Researcher: A lone tryptophan marks the mostly helical site on this target, a DNA-binding protein from Acinetobacter. The binder is a nanobody, numbered sequentially rather than by an antibody scheme.

The target sequence is MSACLIKVSEFIKRVYGEHEATPPTRQTIVRQCRLGLIPAEQKGKLWYIKWNIYQKQTGDDLVDKVLGS

The starting binder is QVQLQESGGGLEQAGDSLRLSCAASGLTFGVSVTGWFRQAPGKEREFVAYISWDGGSTYYTNSVKGRFTISRDNAKNTVYLQMNSLKPEDTAVYYCARLDITYTGDERESSLYWGQGTQVTVSS

Predicted complex (target, then binder):
Amino acid sequence: MSACLIKVSEFIKRVYGEHEATPPTRQTIVRQCRLGLIPAEQKGKLWYIKWNIYQKQTGDDLVDKVLGS
Amino acid sequence: QVQLQESGGGLEQAGDSLRLSCAASGLTFGVSVTGWFRQAPGKEREFVAYISWDGGSTYYTNSVKGRFTISRDNAKNTVYLQMNSLKPEDTAVYYCARLDITYTGDERESSLYWGQGTQVTVSS
């Protein structure tokens, strides 16, 4: 299964673009990537989110919280 | 804030099909994922399937792959579990659960919501 890298701007669209709330700024998401809160990698000055890993991680978090592991 | 209601359970014979529904109300959308879990009498609760908020990622436990399909209908705020080729070992109470994830400053926060369950019984 190949990794799917997306730009921070595309992540914001996918995660927040369907909601009426004000989305976070690009700088906020970049900081979260640097802190390891969002699976990502840096290529030069730009950050890219590992979208497949992000979605798998959120599903695994659900399973862990429900099953207590 | 978020309330989940399962429906669609019942008594079926082996080989039959059944569709479970998990309707959500009171929603604010962030990053979320919804899944189905089940617990058979005398056994531990187990994972069945999950689906991401946008429907782009699905994952199934091995024993249901090829037989069960998880899907969502955003217009109805409902997640479905289509159960085909039912087997007696599928007998269980089925629960839907939803995890909402919010990023607040330096922290990742999550809220877990859980339904009341719906009984599925499969006779041989």
């Amino acid at each position: 299964m190949s990794a799917c890298l997306i730009k921070v701007s595309e992540f914001i669209k996918r995660v927040y673009g369907e909601h009426e709330a004000t989305p976070p700024t690009r700088q906020t998401i970049v900081r979260q990537c640097r802190l390891g809160l969002i699976p990502a990698e840096q290529k030069g000055k730009l950050w890219y989110i590992k979208w497949n890993i992000y979605q798998k991680q959120t599903g695994d978090d659900l399973v862990d919280k429900v099953l207590g592991s | 804030q978020v309330q989940l209601q399962e429906s669609g359970g019942g008594l079926e014979q082996a080989g039959d099909s059944l569709r479970l529904s998990c309707a959500a109300s009171g929603l604010t959308f962030g990053v979320s994922v919804t899944g189905w879990f089940r617990q058979a009498p005398g056994k531990e609760r187990e994972f069945v399937a999950y689906i991401s908020w946008d429907g782009g990622s699905t994952y199934y436990t091995n024993s249901v792959k090829g037989r069960f399909t998880i899907s969502r209908d955003n217009a109805k705020n409902t997640v479905y579990l289509q159960m085909n080729s039912l087997k007696p070992e599928d007998t269980a109470v089925y629960y839907c659960a939803r995890l909402d994830i919010t990023y607040t400053g330096d922290e990742r926060e999550s809220s877990l919501y859980w339904g009341q369950g719906t009984q599925v019984t499969v006779s041989s």

Modeller: All the structures and binding effects here are computed, and none is measured. The starting binder lays its framework against the target's L62, V63, V66 and L67, with its three CDR loops gripping nearby.

Researcher: The first step is V31I in CDR1, where valine touches the target's V15. Is it favourable or unfavourable?

Modeller: Neither; the prediction looks neutral. Isoleucine keeps V15 and reaches the target's Y54, while the binder's R45 loses a hydrogen bond to the backbone of target V66. One extra carbon apparently adds too little to matter. The start remains the running best.

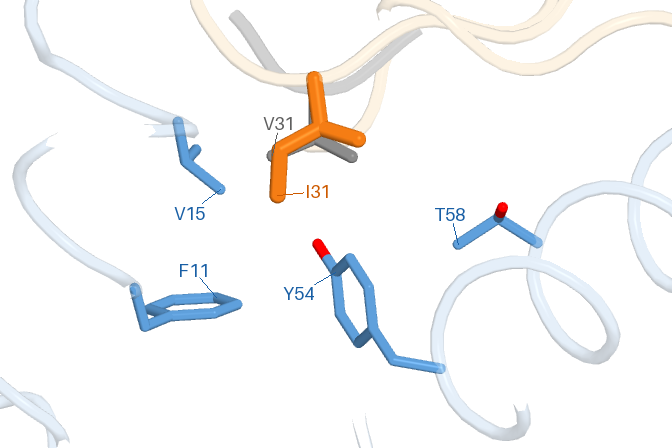
V31I is shown near target F11, V15, Y54 and T58, with the old side chain gray, the new one orange and target residues blue. Each close-up shows one of several predicted models, with close polar atoms joined by dashes; the text counts only contacts that most of the models share.

Researcher: In CDR3, L112 rests against the target's K65 and V66. Does binding survive L112I intact?

Modeller: Yes, it is predicted to hold. Isoleucine only grazes target L62 and V66, and the R45 hydrogen bond disappears again, so a snug fit here seems optional. The running best is unchanged.

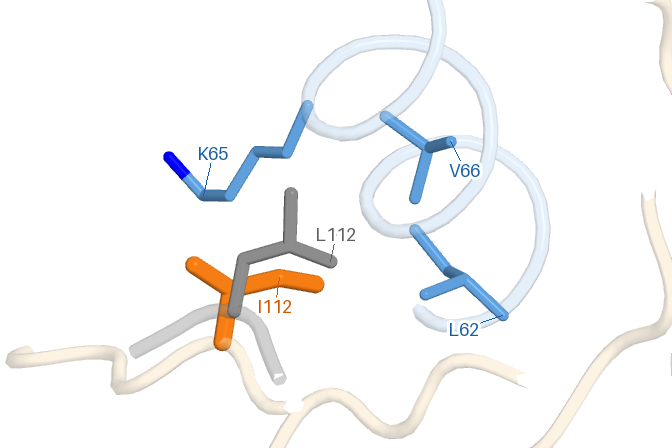
L112I is shown beside target L62, K65 and V66.

Researcher: Take V31I+D106Y. The valine meets target V15, while D106 in CDR3 forms a salt bridge with target R31 and touches L35. Is this an improvement?

Modeller: No, predicted binding is neither better nor worse. Isoleucine again adds Y54, and tyrosine lies against R31 and L35. Its ring may compensate for the lost charge pair, or that pair may be worth little. Neither mutation is kept.

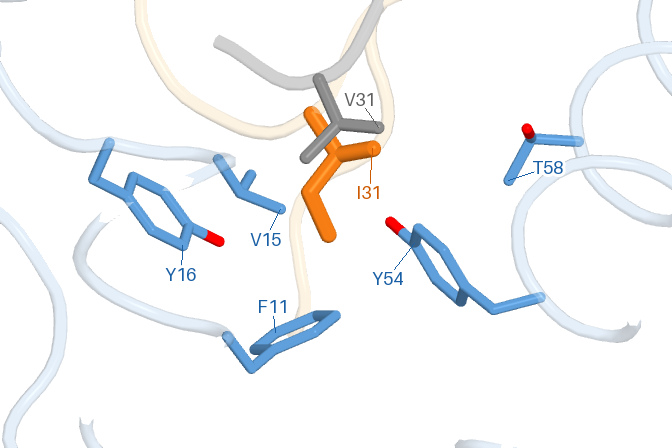
V31I is shown near target F11, V15, Y16, Y54 and T58.

Researcher: A97W+L99M changes CDR3, where A97 brushes target L62 and V66 and L99 sits against D61, L62 and K65. Does it strengthen binding?

Modeller: No, predicted binding gets far weaker, and the pair is dropped. No reliable bound arrangement emerges. Tryptophan may overcrowd the space alanine occupies, but its effect cannot be separated from methionine's.

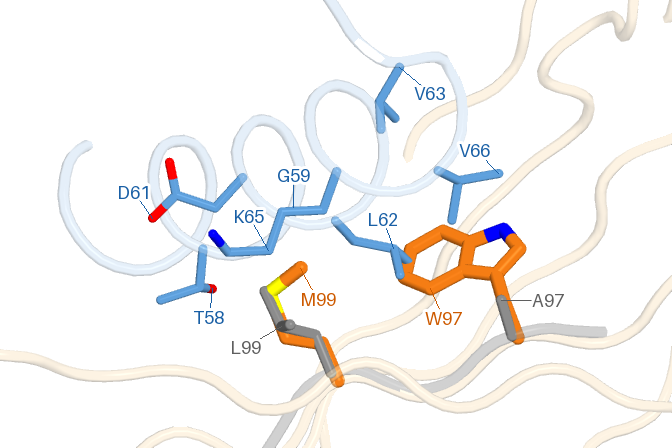
A97W+L99M is laid onto the earlier design's pose near target D61, L62, K65 and V66.

Researcher: Consider F29R+R108P. In CDR1, F29 touches target H19 and hydrogen-bonds to it through the backbone; in CDR3, R108 forms a salt bridge with target D61. Could the pair boost binding?

Modeller: Yes, the prediction is a likely boost, making this the running best. R29 merely skims target Y16 and A21, while P108 settles against Q32 and L37. The binder's Y103 gives up packing against Q32 and gains the target's F11, V15 and I29. Both the R108 and D106 salt bridges go, as does the R45 hydrogen bond. Better burial of Y103 may outweigh those losses, though this step alone cannot credit either mutation.

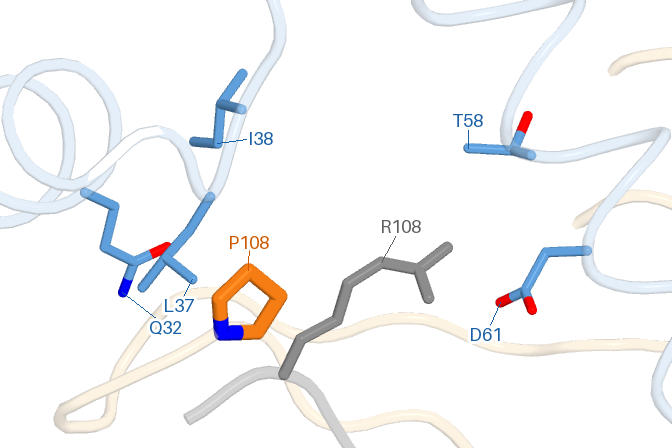
R108P is shown with target Q32, L37, I38, T58 and D61.

Researcher: The binder's D106 now hydrogen-bonds to target R31 through the backbone. Is D106S favourable or unfavourable?

Modeller: It looks neutral in the prediction, so it is not kept. Serine only brushes target Q32 and L37, while the binder's D54 gains a hydrogen bond to W51, the site's tryptophan. As with tyrosine earlier, position 106 seems not to need its charge.

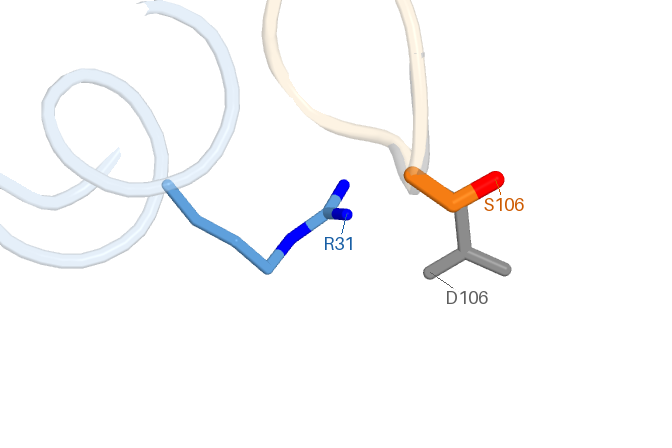
D106S is shown beside target R31.

Researcher: S57 in CDR2 touches target Q55. Does binding come through S57L intact?

Modeller: Yes, intact as modelled, though no better. Leucine reaches target K56 as well as Q55, but covering flexible polar side chains probably offers little reward. Serine stays.

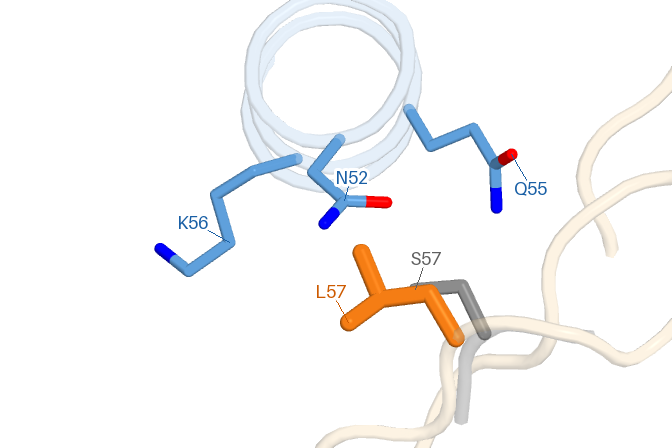
S57L is shown near target N52, Q55 and K56.

Researcher: P108R restores arginine where proline touches target Q32 and L37. Does that represent an improvement?

Modeller: No, it is a predicted regression. The salt bridges to target D61 and R31 return, but the binder's Y103 retreats from F11, V15 and I29 to Q32. With R29 still present, this isolates a benefit from proline, which stays. Seating Y103 appears to matter more than those charge pairs.

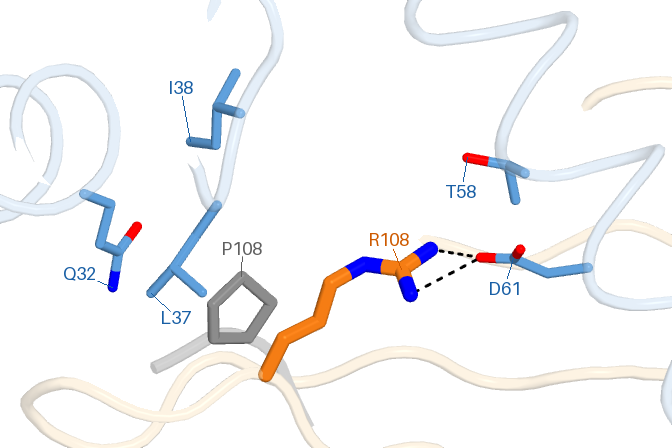
P108R is shown with target Q32, L37, I38, T58 and D61.

Researcher: In CDR2, D54 hydrogen-bonds to target Q55 and S57 touches it. Does D54Y+S57Q strengthen binding?

Modeller: No, predicted binding stays about the same. The new tyrosine lies against target R14 and W51, with a backbone hydrogen bond to Q55, while glutamine hardly reaches Q55. The binder's D106 regains its salt bridge, but Y50 loses a hydrogen bond to target D60. The changes may cancel, and neither mutation carries forward.

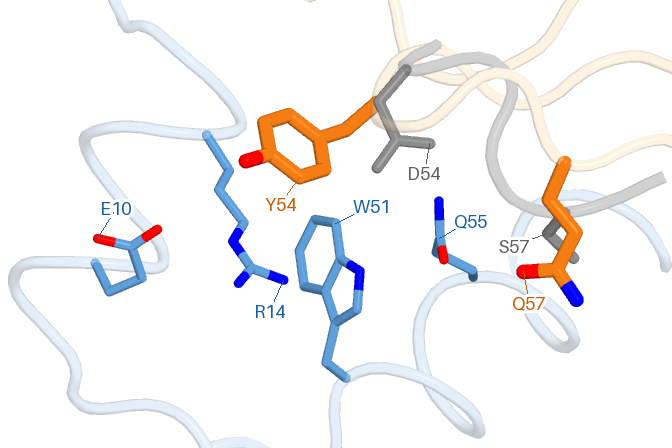
D54Y+S57Q is shown near target E10, R14, W51 and Q55.

Researcher: G35 in CDR1 grazes target L62, and S52 in CDR2 hydrogen-bonds to target Q55. Could G35D+S52R boost binding?

Modeller: No, it is expected to reduce binding greatly and is discarded. The complex has no dependable pose. Aspartate might bury a charge beside leucine, or arginine might not fit serine's space; either could be responsible.

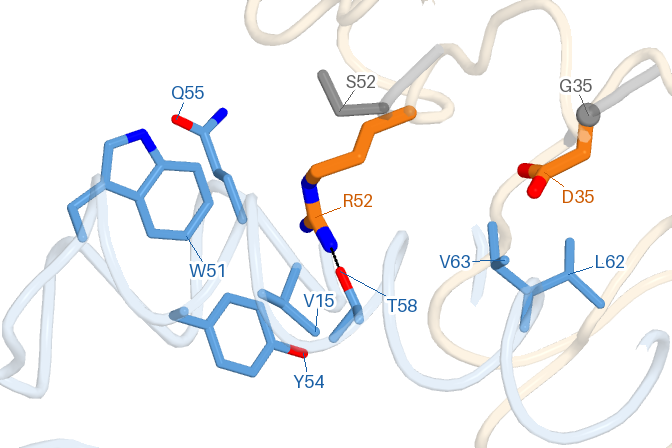
G35D+S52R is shown near target W51, Y54, Q55, T58, L62 and V63.

Researcher: Y59 in CDR2 leans on target K56. Is Y59L favourable or unfavourable?

Modeller: Neither, according to the prediction. Leucine makes no lasting contact with the target, which suggests that the ring's contact with lysine contributes little. The running best stands.

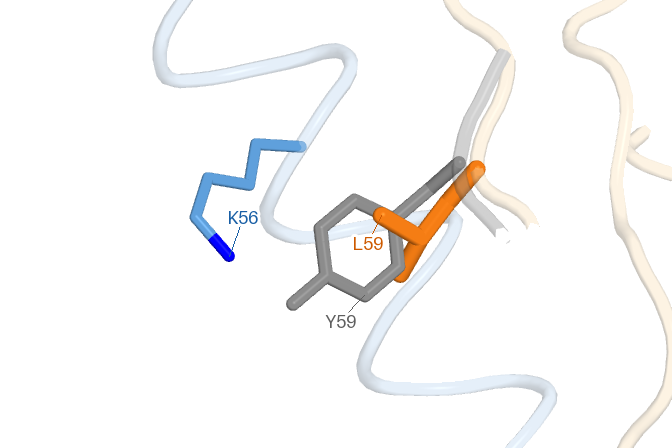
Y59L is shown beside target K56.

Researcher: Y59T replaces that same ring against target K56 with a small polar side chain. Does binding survive?

Modeller: Yes, predicted binding is intact. Threonine also has no stable hold on the target, so this position appears tolerant of both size and polarity. With no gain, tyrosine remains.

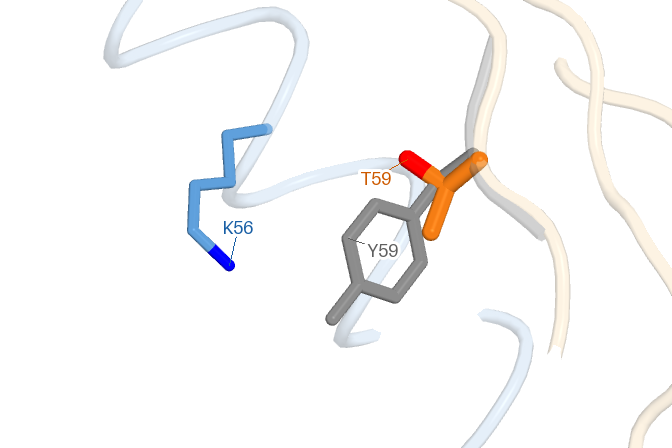
Y59T is shown next to target K56.

Researcher: P108V puts valine in place of the proline touching target Q32 and L37. Is that an improvement?

Modeller: No, the prediction shows a regression. Valine keeps L37, but the binder's Y103 loses target V15 and its backbone hydrogen bonds to Y16 and Q32. Regaining the R45 hydrogen bond and D106 salt bridge does not compensate. Since arginine and valine both disturb Y103, proline probably helps by restricting the loop's backbone. It stays.

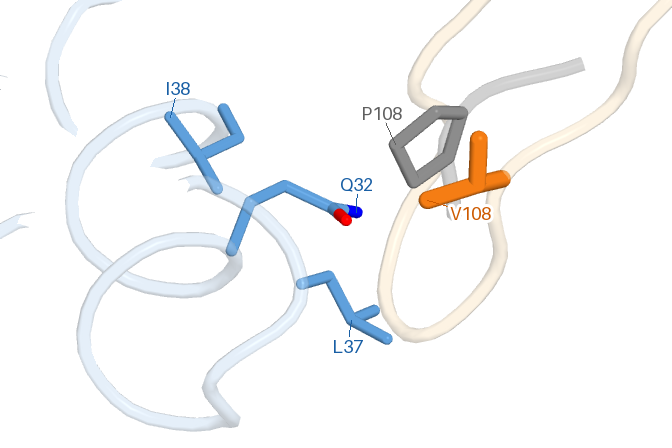
P108V is shown with target Q32, L37 and I38.

Researcher: G35W+L112G changes the glycine grazing target L62 and the leucine against K65 and V66. Does it strengthen binding?

Modeller: No, computed binding is far weaker, with no trustworthy pose, so the pair is dropped. Tryptophan may clash, and glycine removes a nonpolar side chain. Both variants altering G35 fare badly, hinting at limited room, but each carries a second mutation.

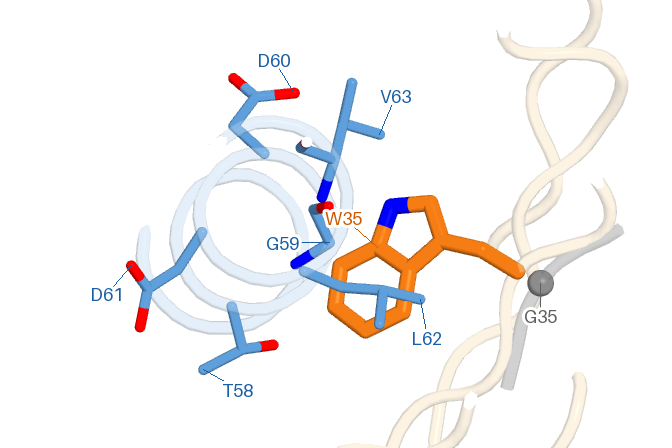
G35W is laid onto the earlier design's pose near target T58, G59, L62 and V63.

Researcher: Y103 in CDR3 nestles among target F11, V15, I29, I38 and Y54. It hydrogen-bonds to Y54 and, through the backbone, to Y16 and Q32. Could Y103Q boost binding?

Modeller: No, the prediction is a likely reduction. Glutamine hydrogen-bonds to Y16 and touches Q32 but leaves the nonpolar pocket, probably being too slender and polar to fill it. The binder's E107 picks up target L37 and the R45 hydrogen bond returns, without making up the loss. Tyrosine stays.

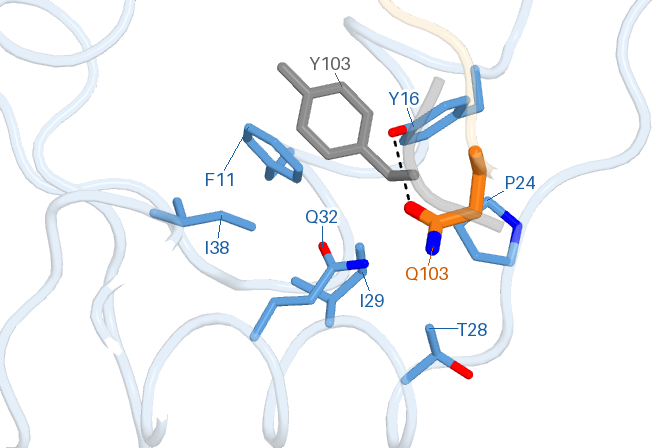
Y103Q is shown among target F11, Y16, P24, I29, Q32 and I38.

Researcher: Y103V puts a small nonpolar residue in place of that pocket-filling ring. Favourable or unfavourable?

Modeller: Unfavourable, as predicted, so it is not kept. Valine touches only target Y16, I29 and Q32. Other contacts shuffle: the binder's W53 gains target W51, for example, while T104 loses target P24. Together with glutamine, this suggests that the pocket needs tyrosine's reach and shape, and perhaps its hydroxyl.

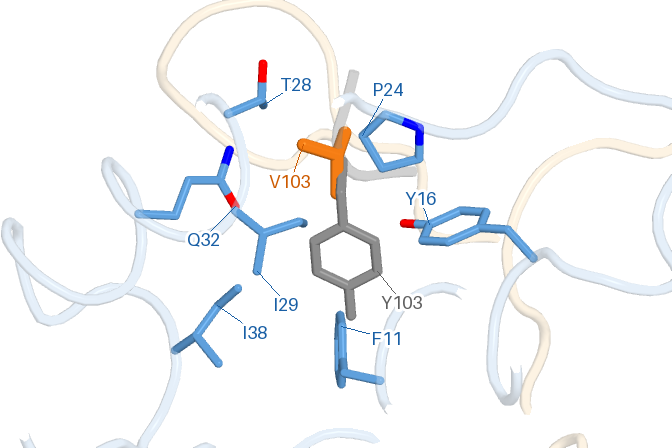
Y103V is shown among target F11, Y16, P24, I29, Q32 and I38.

Researcher: In the running best, the binder's V31 touches target V15 and Y54. Does binding survive V31Y intact?

Modeller: Yes, and it is predicted to improve, giving a new running best. Tyrosine keeps both contacts and adds target W51 and T58, although the binder's Y50 loses its hydrogen bond to target D60. The ring probably spans an aromatic patch that valine and isoleucine are too short to cover.

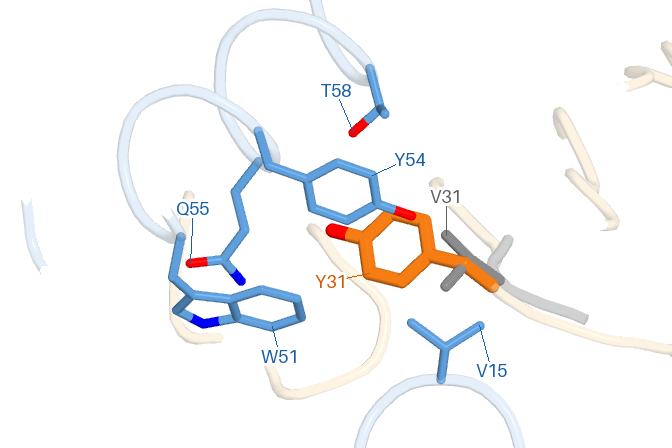
V31Y is shown with target V15, W51, Y54, Q55 and T58.

Researcher: Which design is best overall?

Modeller: The one carrying F29R+V31Y+R108P. Its predicted binding is far better than the start's, with moderate confidence in the interface.

Its sequence is QVQLQESGGGLEQAGDSLRLSCAASGLTRGYSVTGWFRQAPGKEREFVAYISWDGGSTYYTNSVKGRFTISRDNAKNTVYLQMNSLKPEDTAVYYCARLDITYTGDEPESSLYWGQGTQVTVSS

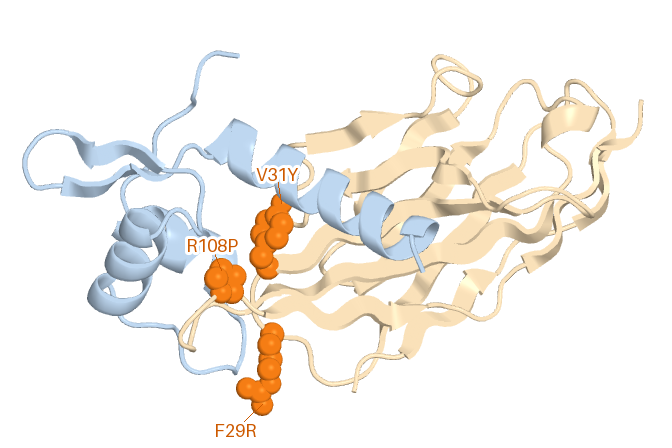
The whole final complex shows the target in pale blue, the binder in pale orange and the side chains that differ from the start as orange spheres.

Researcher: What does this target want from a binder?

Modeller: The predictions favour two aromatic anchors: binder Y103 in the pocket formed by target F11, V15, I29, I38 and Y54, and binder Y31 across target V15, W51, Y54 and T58. They also favour proline at binder position 108, apparently to keep Y103 seated. R29 comes along with no demonstrated benefit of its own.

The binder's nonpolar V33, F37, F47, L99, L112 and W114 cover the target helix from G59 to L67, while Y50, S52 and D54 supply hydrogen bonds around target Q55 and K56. These contacts are present in both the starting and final models, although most are not probed individually. Binder positions 57, 59 and 106 tolerate the substitutions tried without gain.

The predictions argue against shrinking Y103 or giving up P108 to recover salt bridges. On the weaker evidence of paired mutations, they also favour avoiding bulky or charged residues at the binder's small G35, S52 and A97.